The starting design is a 64-residue minibinder that lays two helices against a ricin B lectin domain-containing protein from Streptomycetaceae. The target sequence may be just one domain of that protein.

Target sequence: MIIKDGLYRVRNVAGGLLLEIAGGSNRSGAKAQLGQDDGTPAQLWKLTAVHPGGALYHFENAASGKRLDVTGASTENGTLVQQWSANAFGAQEWLLEQHVESPGTFTLTSFVSGKALEAVAPATTPGTPVRQWEDEDSPGQWWRLERQ

Starting design: GYDEAREAFFEVMEAAGYKLKRKEPSVDFMAYGLAYGLARTEDPSIRKRIKKVLFALARLKAAQ

Co-folded model of the target and the binder:
Amino acid sequence: MIIKDGLYRVRNVAGGLLLEIAGGSNRSGAKAQLGQDDGTPAQLWKLTAVHPGGALYHFENAASGKRLDVTGASTENGTLVQQWSANAFGAQEWLLEQHVESPGTFTLTSFVSGKALEAVAPATTPGTPVRQWEDEDSPGQWWRLERQ
Amino acid sequence: GYDEAREAFFEVMEAAGYKLKRKEPSVDFMAYGLAYGLARTEDPSIRKRIKKVLFALARLKAAQ
């Protein structure tokens, strides 16, 4: 078990901002971005292991019930990440890998593409886009999972 | 293809210390096993091999 199933805030290491769905939207296709901590359910994610004891997880937004999703199941660098209704296309499963020297810090890798969830540098401004990008071991690709 | 991924799956799972019956596993079953193994394997070279097969399986699944 990488982490316990439950509700989490997902904080980007580069600027300390939270993963959220833009505008708290409940629509499929609404984009993921960074936001200031405002206590809303748009910044809260239900993490559930896809398989008991495995490293693949679904991230379900608490405001909408929709899953963190790579747009169009694309494998390209720069593809924006969004929310979308649950499906089986492989774009909604995220591989969690904890950093050995920084417990609680994770790299989140898309199953469909092998690319890391990333906030666009410098990742210090609310509204910063979140995308997938080749793992470059950079702070914009590092996330703290804060259980609630 | 599937045959190459299946052989890589059994090879890497054995290297990670798992004894599996050699059947014709589904892509989903292999992905489950690799995700399970990755959660428990600390050797960096074995982890790298697990991830390589896991992402190859993702491409097979996407072709369905």

All structures and binding effects described here are computed predictions, and none has been measured.

On the binder's second helix, Tyr32 rests against target His51, while Ala35 touches target Leu56 and makes a backbone-to-backbone hydrogen bond with target Ala55. Binder Leu38 meets target Leu95, Ala39 meets target Ile2 and Gly54, and Arg40 hydrogen-bonds to the backbone of target Gly53. On the third helix, Arg47 and Lys51 form salt bridges with target Glu97. Binder Leu54, Phe55 and Ala58 cover a largely nonpolar patch made of target Leu95, Thr109, Phe111, Val112 and Gly114.

Each step changes the binder and is compared with the working design, meaning the best design so far.

Step 1. What happens when A35K puts a long, charged side chain in the second helix?

Prediction: The variant scores far below the starting design and is set aside. Ala35 sits against target Leu56, close enough to bond with the target's backbone, whereas the lysine version cannot be placed reliably. There is probably too little room here for lysine, and burying its charge would be costly.

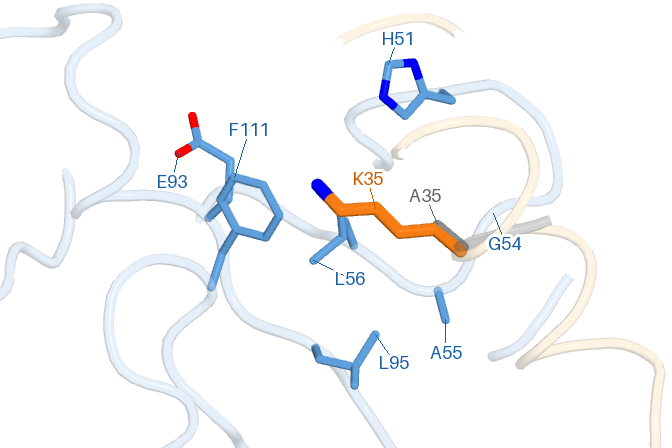
A35K laid onto the earlier design's pose near target Ala55, Leu56 and Leu95, with the old side chain gray, the new one orange and target residues blue. Here and below, any dashes link polar atoms that lie close in one sampled model; the text follows the consensus of the predictions, so the two can differ.

Step 2. How does the design respond to A58G, which removes a methyl group from the third helix?

Prediction: It scores far above the start, and A58G is carried forward. Ala58 presses on target Phe111 and Val112, while Gly58 only grazes them. Meanwhile, binder Phe55 gains contact with target Leu95, and binder Lys61 with target Gly90. Glycine usually destabilizes a helix, but losing the methyl may let this one settle more snugly against the target.

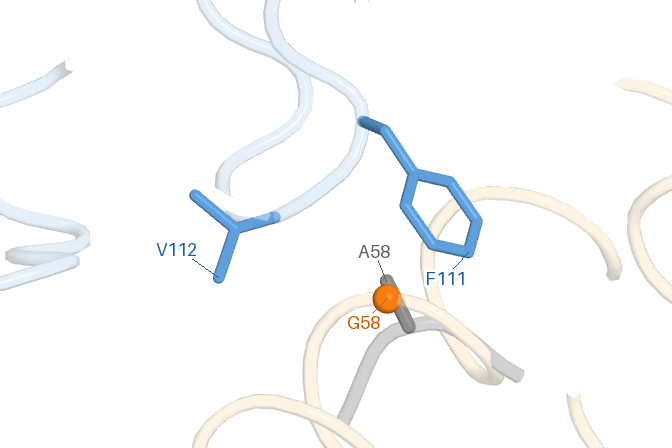
A58G beside target Phe111 and Val112.

Step 3. What follows from F55S, which trades an aromatic ring in the third helix for a small polar group?

Prediction: This variant scores far below the working design, so Phe55 stays. The ring spans target Leu95, Thr109, Phe111 and Gly114, and with serine no dependable binding arrangement emerges. Serine is likely too short and too polar to cover that surface.

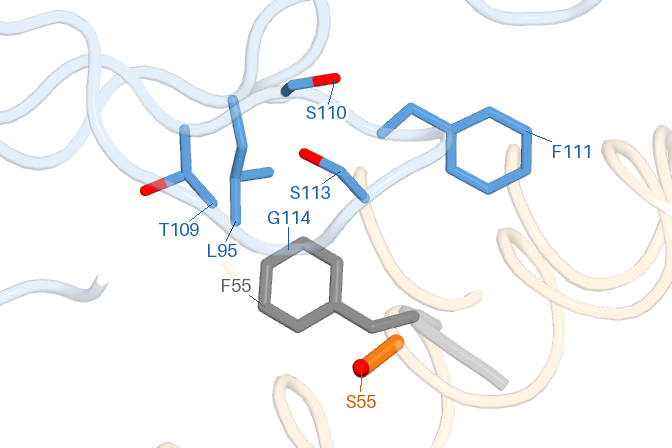
F55S with target Leu95, Thr109, Phe111 and Gly114.

Step 4. Y32A cuts a large side chain in the second helix down to a methyl group. Where does that leave the design?

Prediction: Y32A scores above the working design and is kept. Alanine still touches target His51, as tyrosine does, so the ring seems unnecessary for that contact. Elsewhere, binder Lys61 loses its contact with target Gly90. These contacts do not account for the gain.

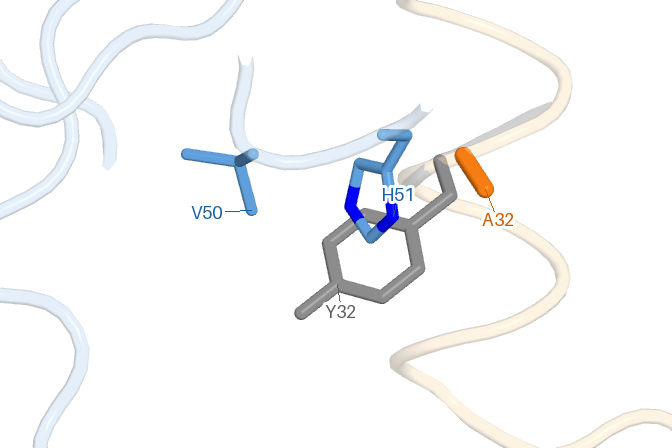
Y32A next to target Val50 and His51.

Step 5. What is the joint effect of R40M in the second helix and L54V in the third?

Prediction: Together they score far below the working design, and neither is kept. Arg40 hydrogen-bonds to the backbone of target Gly53, but methionine has no side-chain donor and finds no lasting partner. Leu54 reaches target Leu95 and Phe111, while the shorter valine reaches only Phe111. Binder Ala39 does gain contact with target Gly54. Either loss could explain the drop, and this step cannot separate them.

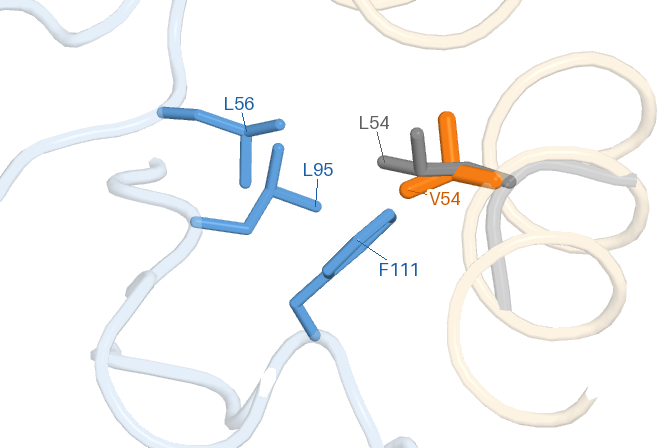
L54V among target Leu56, Leu95 and Phe111.

Step 6. How does F55L fare, exchanging the ring for a branched nonpolar side chain?

Prediction: Leucine scores far below phenylalanine and is dropped. It keeps target Thr109 and Gly114 but loses target Leu95 and Phe111. New contacts from binder Ala39 to target Gly54 and from binder Lys51 to target Leu95 do not compensate. Being nonpolar is apparently not enough here, and the ring's reach and flat face probably matter.

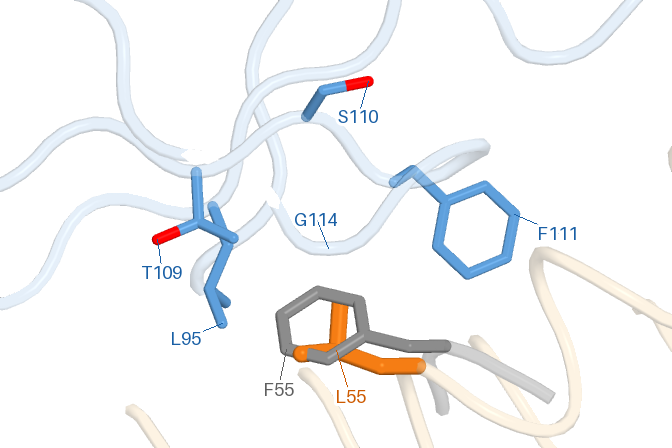
F55L with target Leu95, Thr109, Phe111 and Gly114.

Step 7. What if A32L enlarges a side chain in the second helix while F55N puts an amide in the third?

Prediction: The pair scores far below the working design and is discarded. Ala32 ordinarily touches target His51 and Phe55 covers the patch around target Phe111, but this variant has no trustworthy placement. The earlier changes at position 55 make loss of the ring the likelier cause, though A32L is not tested alone.

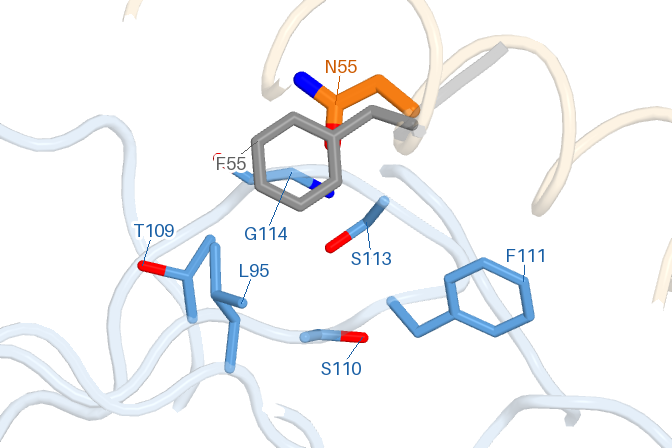
F55N laid onto the earlier design's pose, near target Leu95, Thr109, Phe111 and Gly114.

Step 8. How do F55V and G58S, about a turn apart on the third helix, perform together?

Prediction: They score far below the working design, which stays as it is. Phe55 and Gly58 both face target Phe111, and with valine and serine the binder's position becomes uncertain. Valine may leave the ring's space underfilled, while serine may add bulk where step 2 favors less. Their separate effects are unknown.

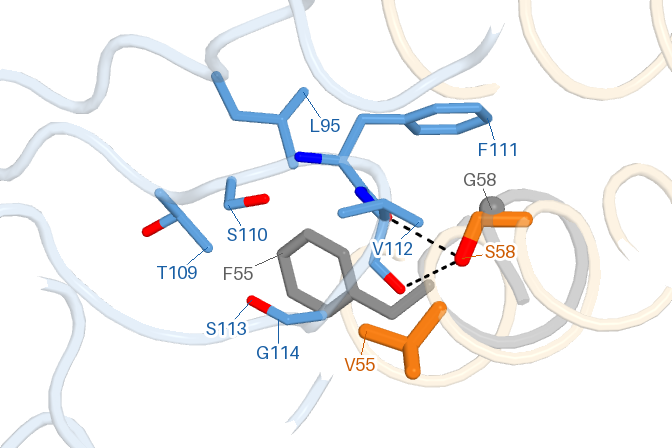
F55V and G58S with target Leu95, Thr109, Phe111, Val112 and Gly114.

Step 9. What comes of A35V, which adds two methyl groups to a side chain in the second helix?

Prediction: Valine scores far below alanine, so Ala35 remains. Both touch target Gly54 and Leu56, and valine also reaches target His51. However, the backbone hydrogen bond to target Ala55 disappears, as does binder Ala39's contact with target Ile2. The branched side chain probably wedges the backbones apart.

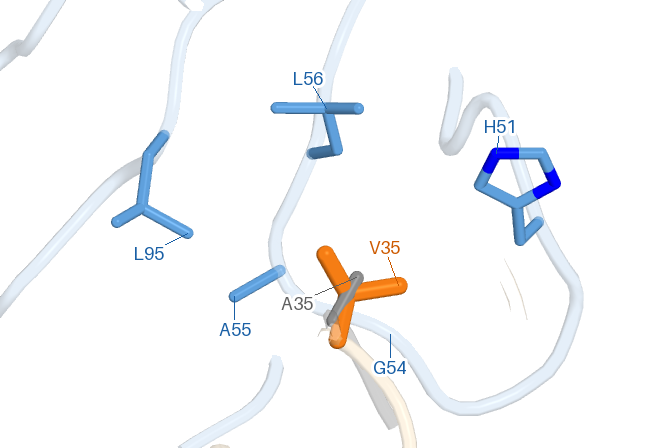
A35V near target His51, Gly54, Ala55 and Leu56.

Step 10. K61M replaces a charged side chain near the end of the third helix with a nonpolar one. What is the result?

Prediction: The variant scores above the working design and takes its place. Lys61 only brushes target Ala88, Phe89, Gly90 and Phe111, whereas Met61 settles against Phe111. A flexible, sulfur-containing side chain suits an aromatic face, which may explain the gain. Elsewhere, binder Lys51 gains contact with target Leu95, and binder Ala39 trades its contact with target Ile2 for a backbone hydrogen bond with target Met1.

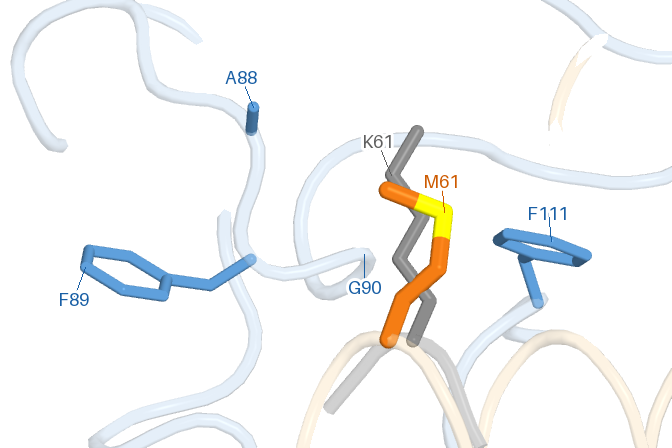
K61M beside target Ala88, Phe89, Gly90 and Phe111.

Step 11. What does K23G do by removing a lysine side chain from a binder loop?

Prediction: It scores about level with the working design and is not adopted. Neither lysine nor glycine makes sustained contact with the target here, which fits the lack of effect.

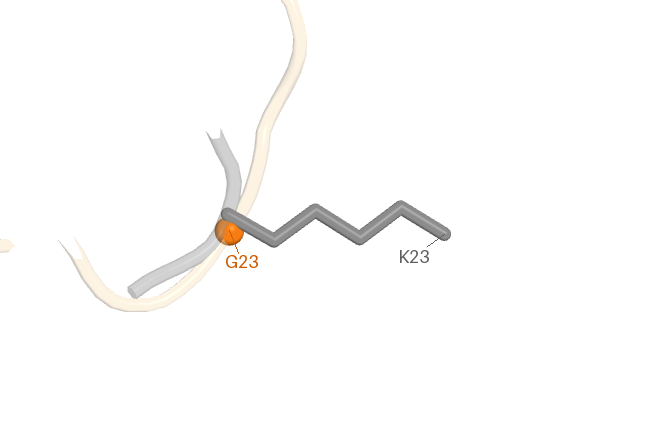
K23G, with no target residue close enough to be drawn.

Step 12. How does R59V, a switch from long and charged to short and branched, affect the design?

Prediction: R59V scores far below the working design, and arginine is retained. Arg59, on the third helix, only skims target Thr75 and Val112, yet the valine version finds no reliable seat. Such light contacts do not explain so large a drop. Valine's poorer fit to helices or the lost charge might contribute.

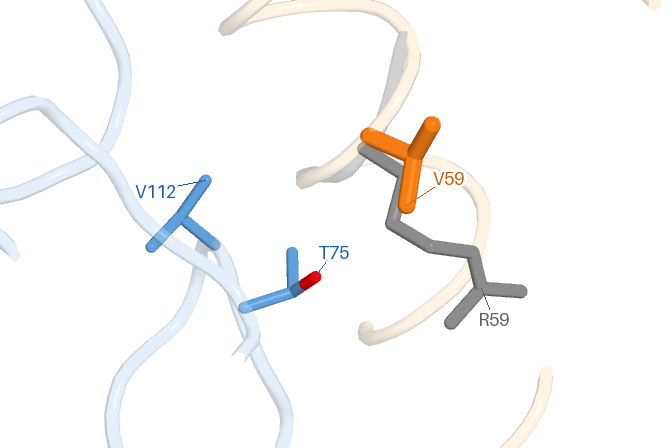
R59V laid onto the earlier design's pose, near target Thr75 and Val112.

Step 13. What happens when K51I swaps a lysine in the third helix for a nonpolar residue?

Prediction: Isoleucine scores far below lysine and is not kept. Lys51 lies along target Leu95 and Glu97, and its charged tip forms a salt bridge with that glutamate. With isoleucine, the modelled complex is too uncertain to interpret. The site seems to suit a slender hydrocarbon stem ending in a positive charge.

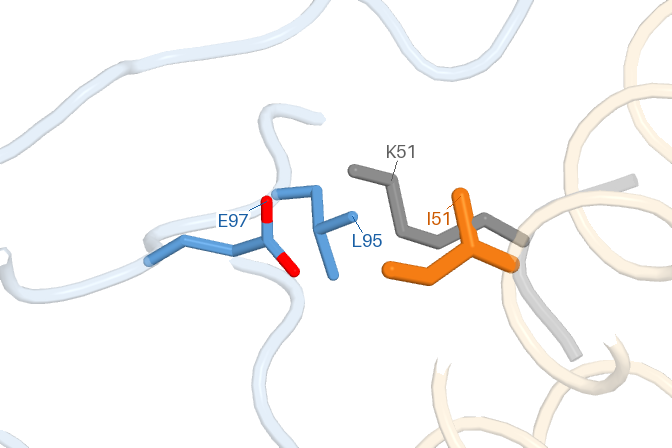
K51I with target Leu95 and Glu97.

Step 14. Where does the design land when A32Y restores tyrosine and K51R exchanges one positive residue for another?

Prediction: It scores far below the working design, so both changes are dropped. Tyr32 keeps the contact with target His51 and adds a hydrogen bond to the backbone of target Pro52. Arg51 preserves the salt bridge with target Glu97 but lacks lysine's contact with target Leu95. That loss may matter, but step 4 also favors alanine over tyrosine, so neither change can take the blame alone.

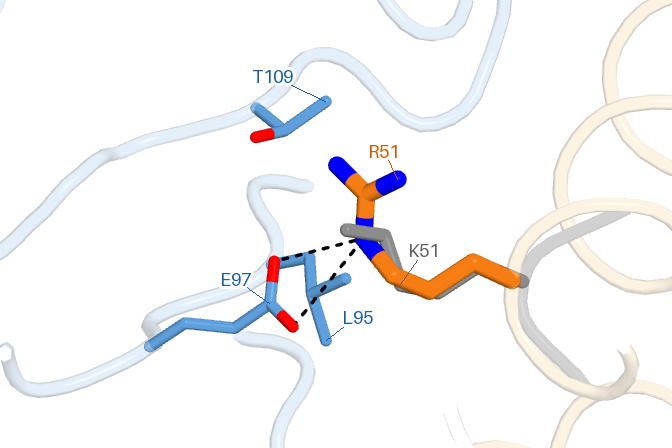
K51R near target Leu95, Glu97 and Thr109.

Step 15. What is the effect of A35Y, which brings an aromatic ring into the second helix?

Prediction: The tyrosine variant scores far below the working design and is set aside. Ala35 nestles against target Gly54 and Leu56 and bonds to the backbone of target Ala55, while Tyr35 yields no convincing complex. As with lysine and valine, crowding is the simplest inference.

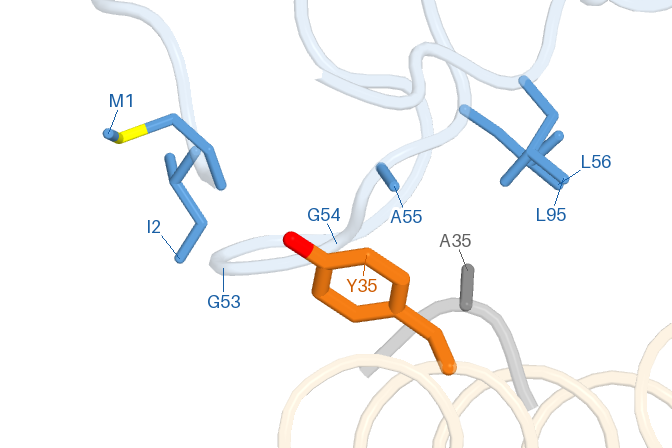
A35Y among target Met1, Ile2, Gly54, Ala55 and Leu56.

Step 16. How do two loop changes fare together, K23G removing a positive charge and T41E adding a negative one?

Prediction: The combination scores above the working design, and both changes are kept. Neither position holds a steady contact with the target before or after, so contacts do not explain the gain. Because K23G alone makes little difference in step 11, T41E appears responsible, either by itself or in concert with the glycine.

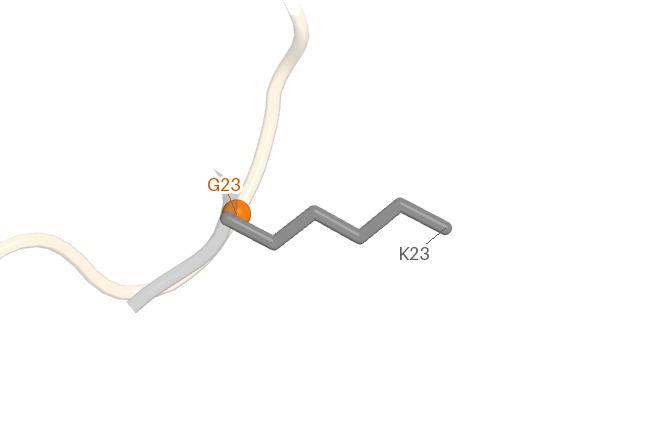
K23G in close-up, with no target residue near enough to show.

The best design overall carries K23G, Y32A, T41E, A58G and K61M. It scores far above the start, and its interface is predicted with confidence.

Final design: GYDEAREAFFEVMEAAGYKLKRGEPSVDFMAAGLAYGLAREEDPSIRKRIKKVLFALGRLMAAQ

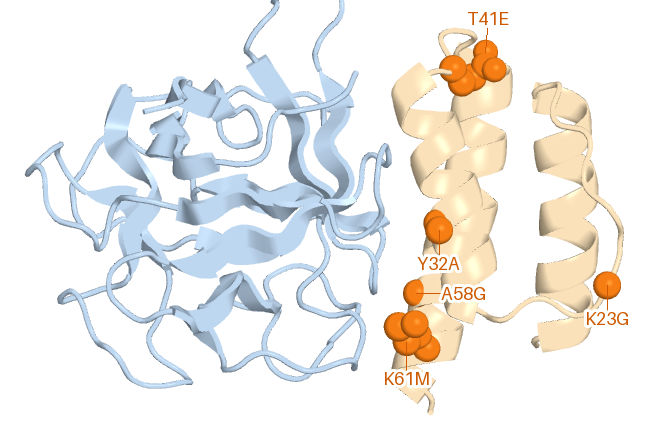
The whole final complex, with the target pale blue, the binder pale orange and side chains that differ from the start as orange spheres.

Against this target, the predictions favor nonpolar cover over target Leu56, Leu95 and Phe111. Binder Phe55 is central, and every smaller replacement tried scores far below it. Binder Leu38 and Leu54 share this surface, while Ala31, Leu57 and Met61 help surround target Phe111. Small side chains are favored at the closest approaches: alanine at binder position 35, beside the backbone hydrogen bond to target Ala55, and glycine at position 58. Alanine also suffices at position 32.

Polar contacts complete the modelled interface. Binder Arg47 and Lys51 pair with target Glu97, and Asp28 hydrogen-bonds to target His51. Binder Ala39 and Arg40 bond to the backbones of target Met1 and Gly53, respectively. The predictions favor keeping Arg59 and the Arg40 and Leu54 combination, along with Gly23 and Glu41 in the binder's loops. They argue against enlarging Ala35, making position 51 nonpolar or giving up the ring of Phe55.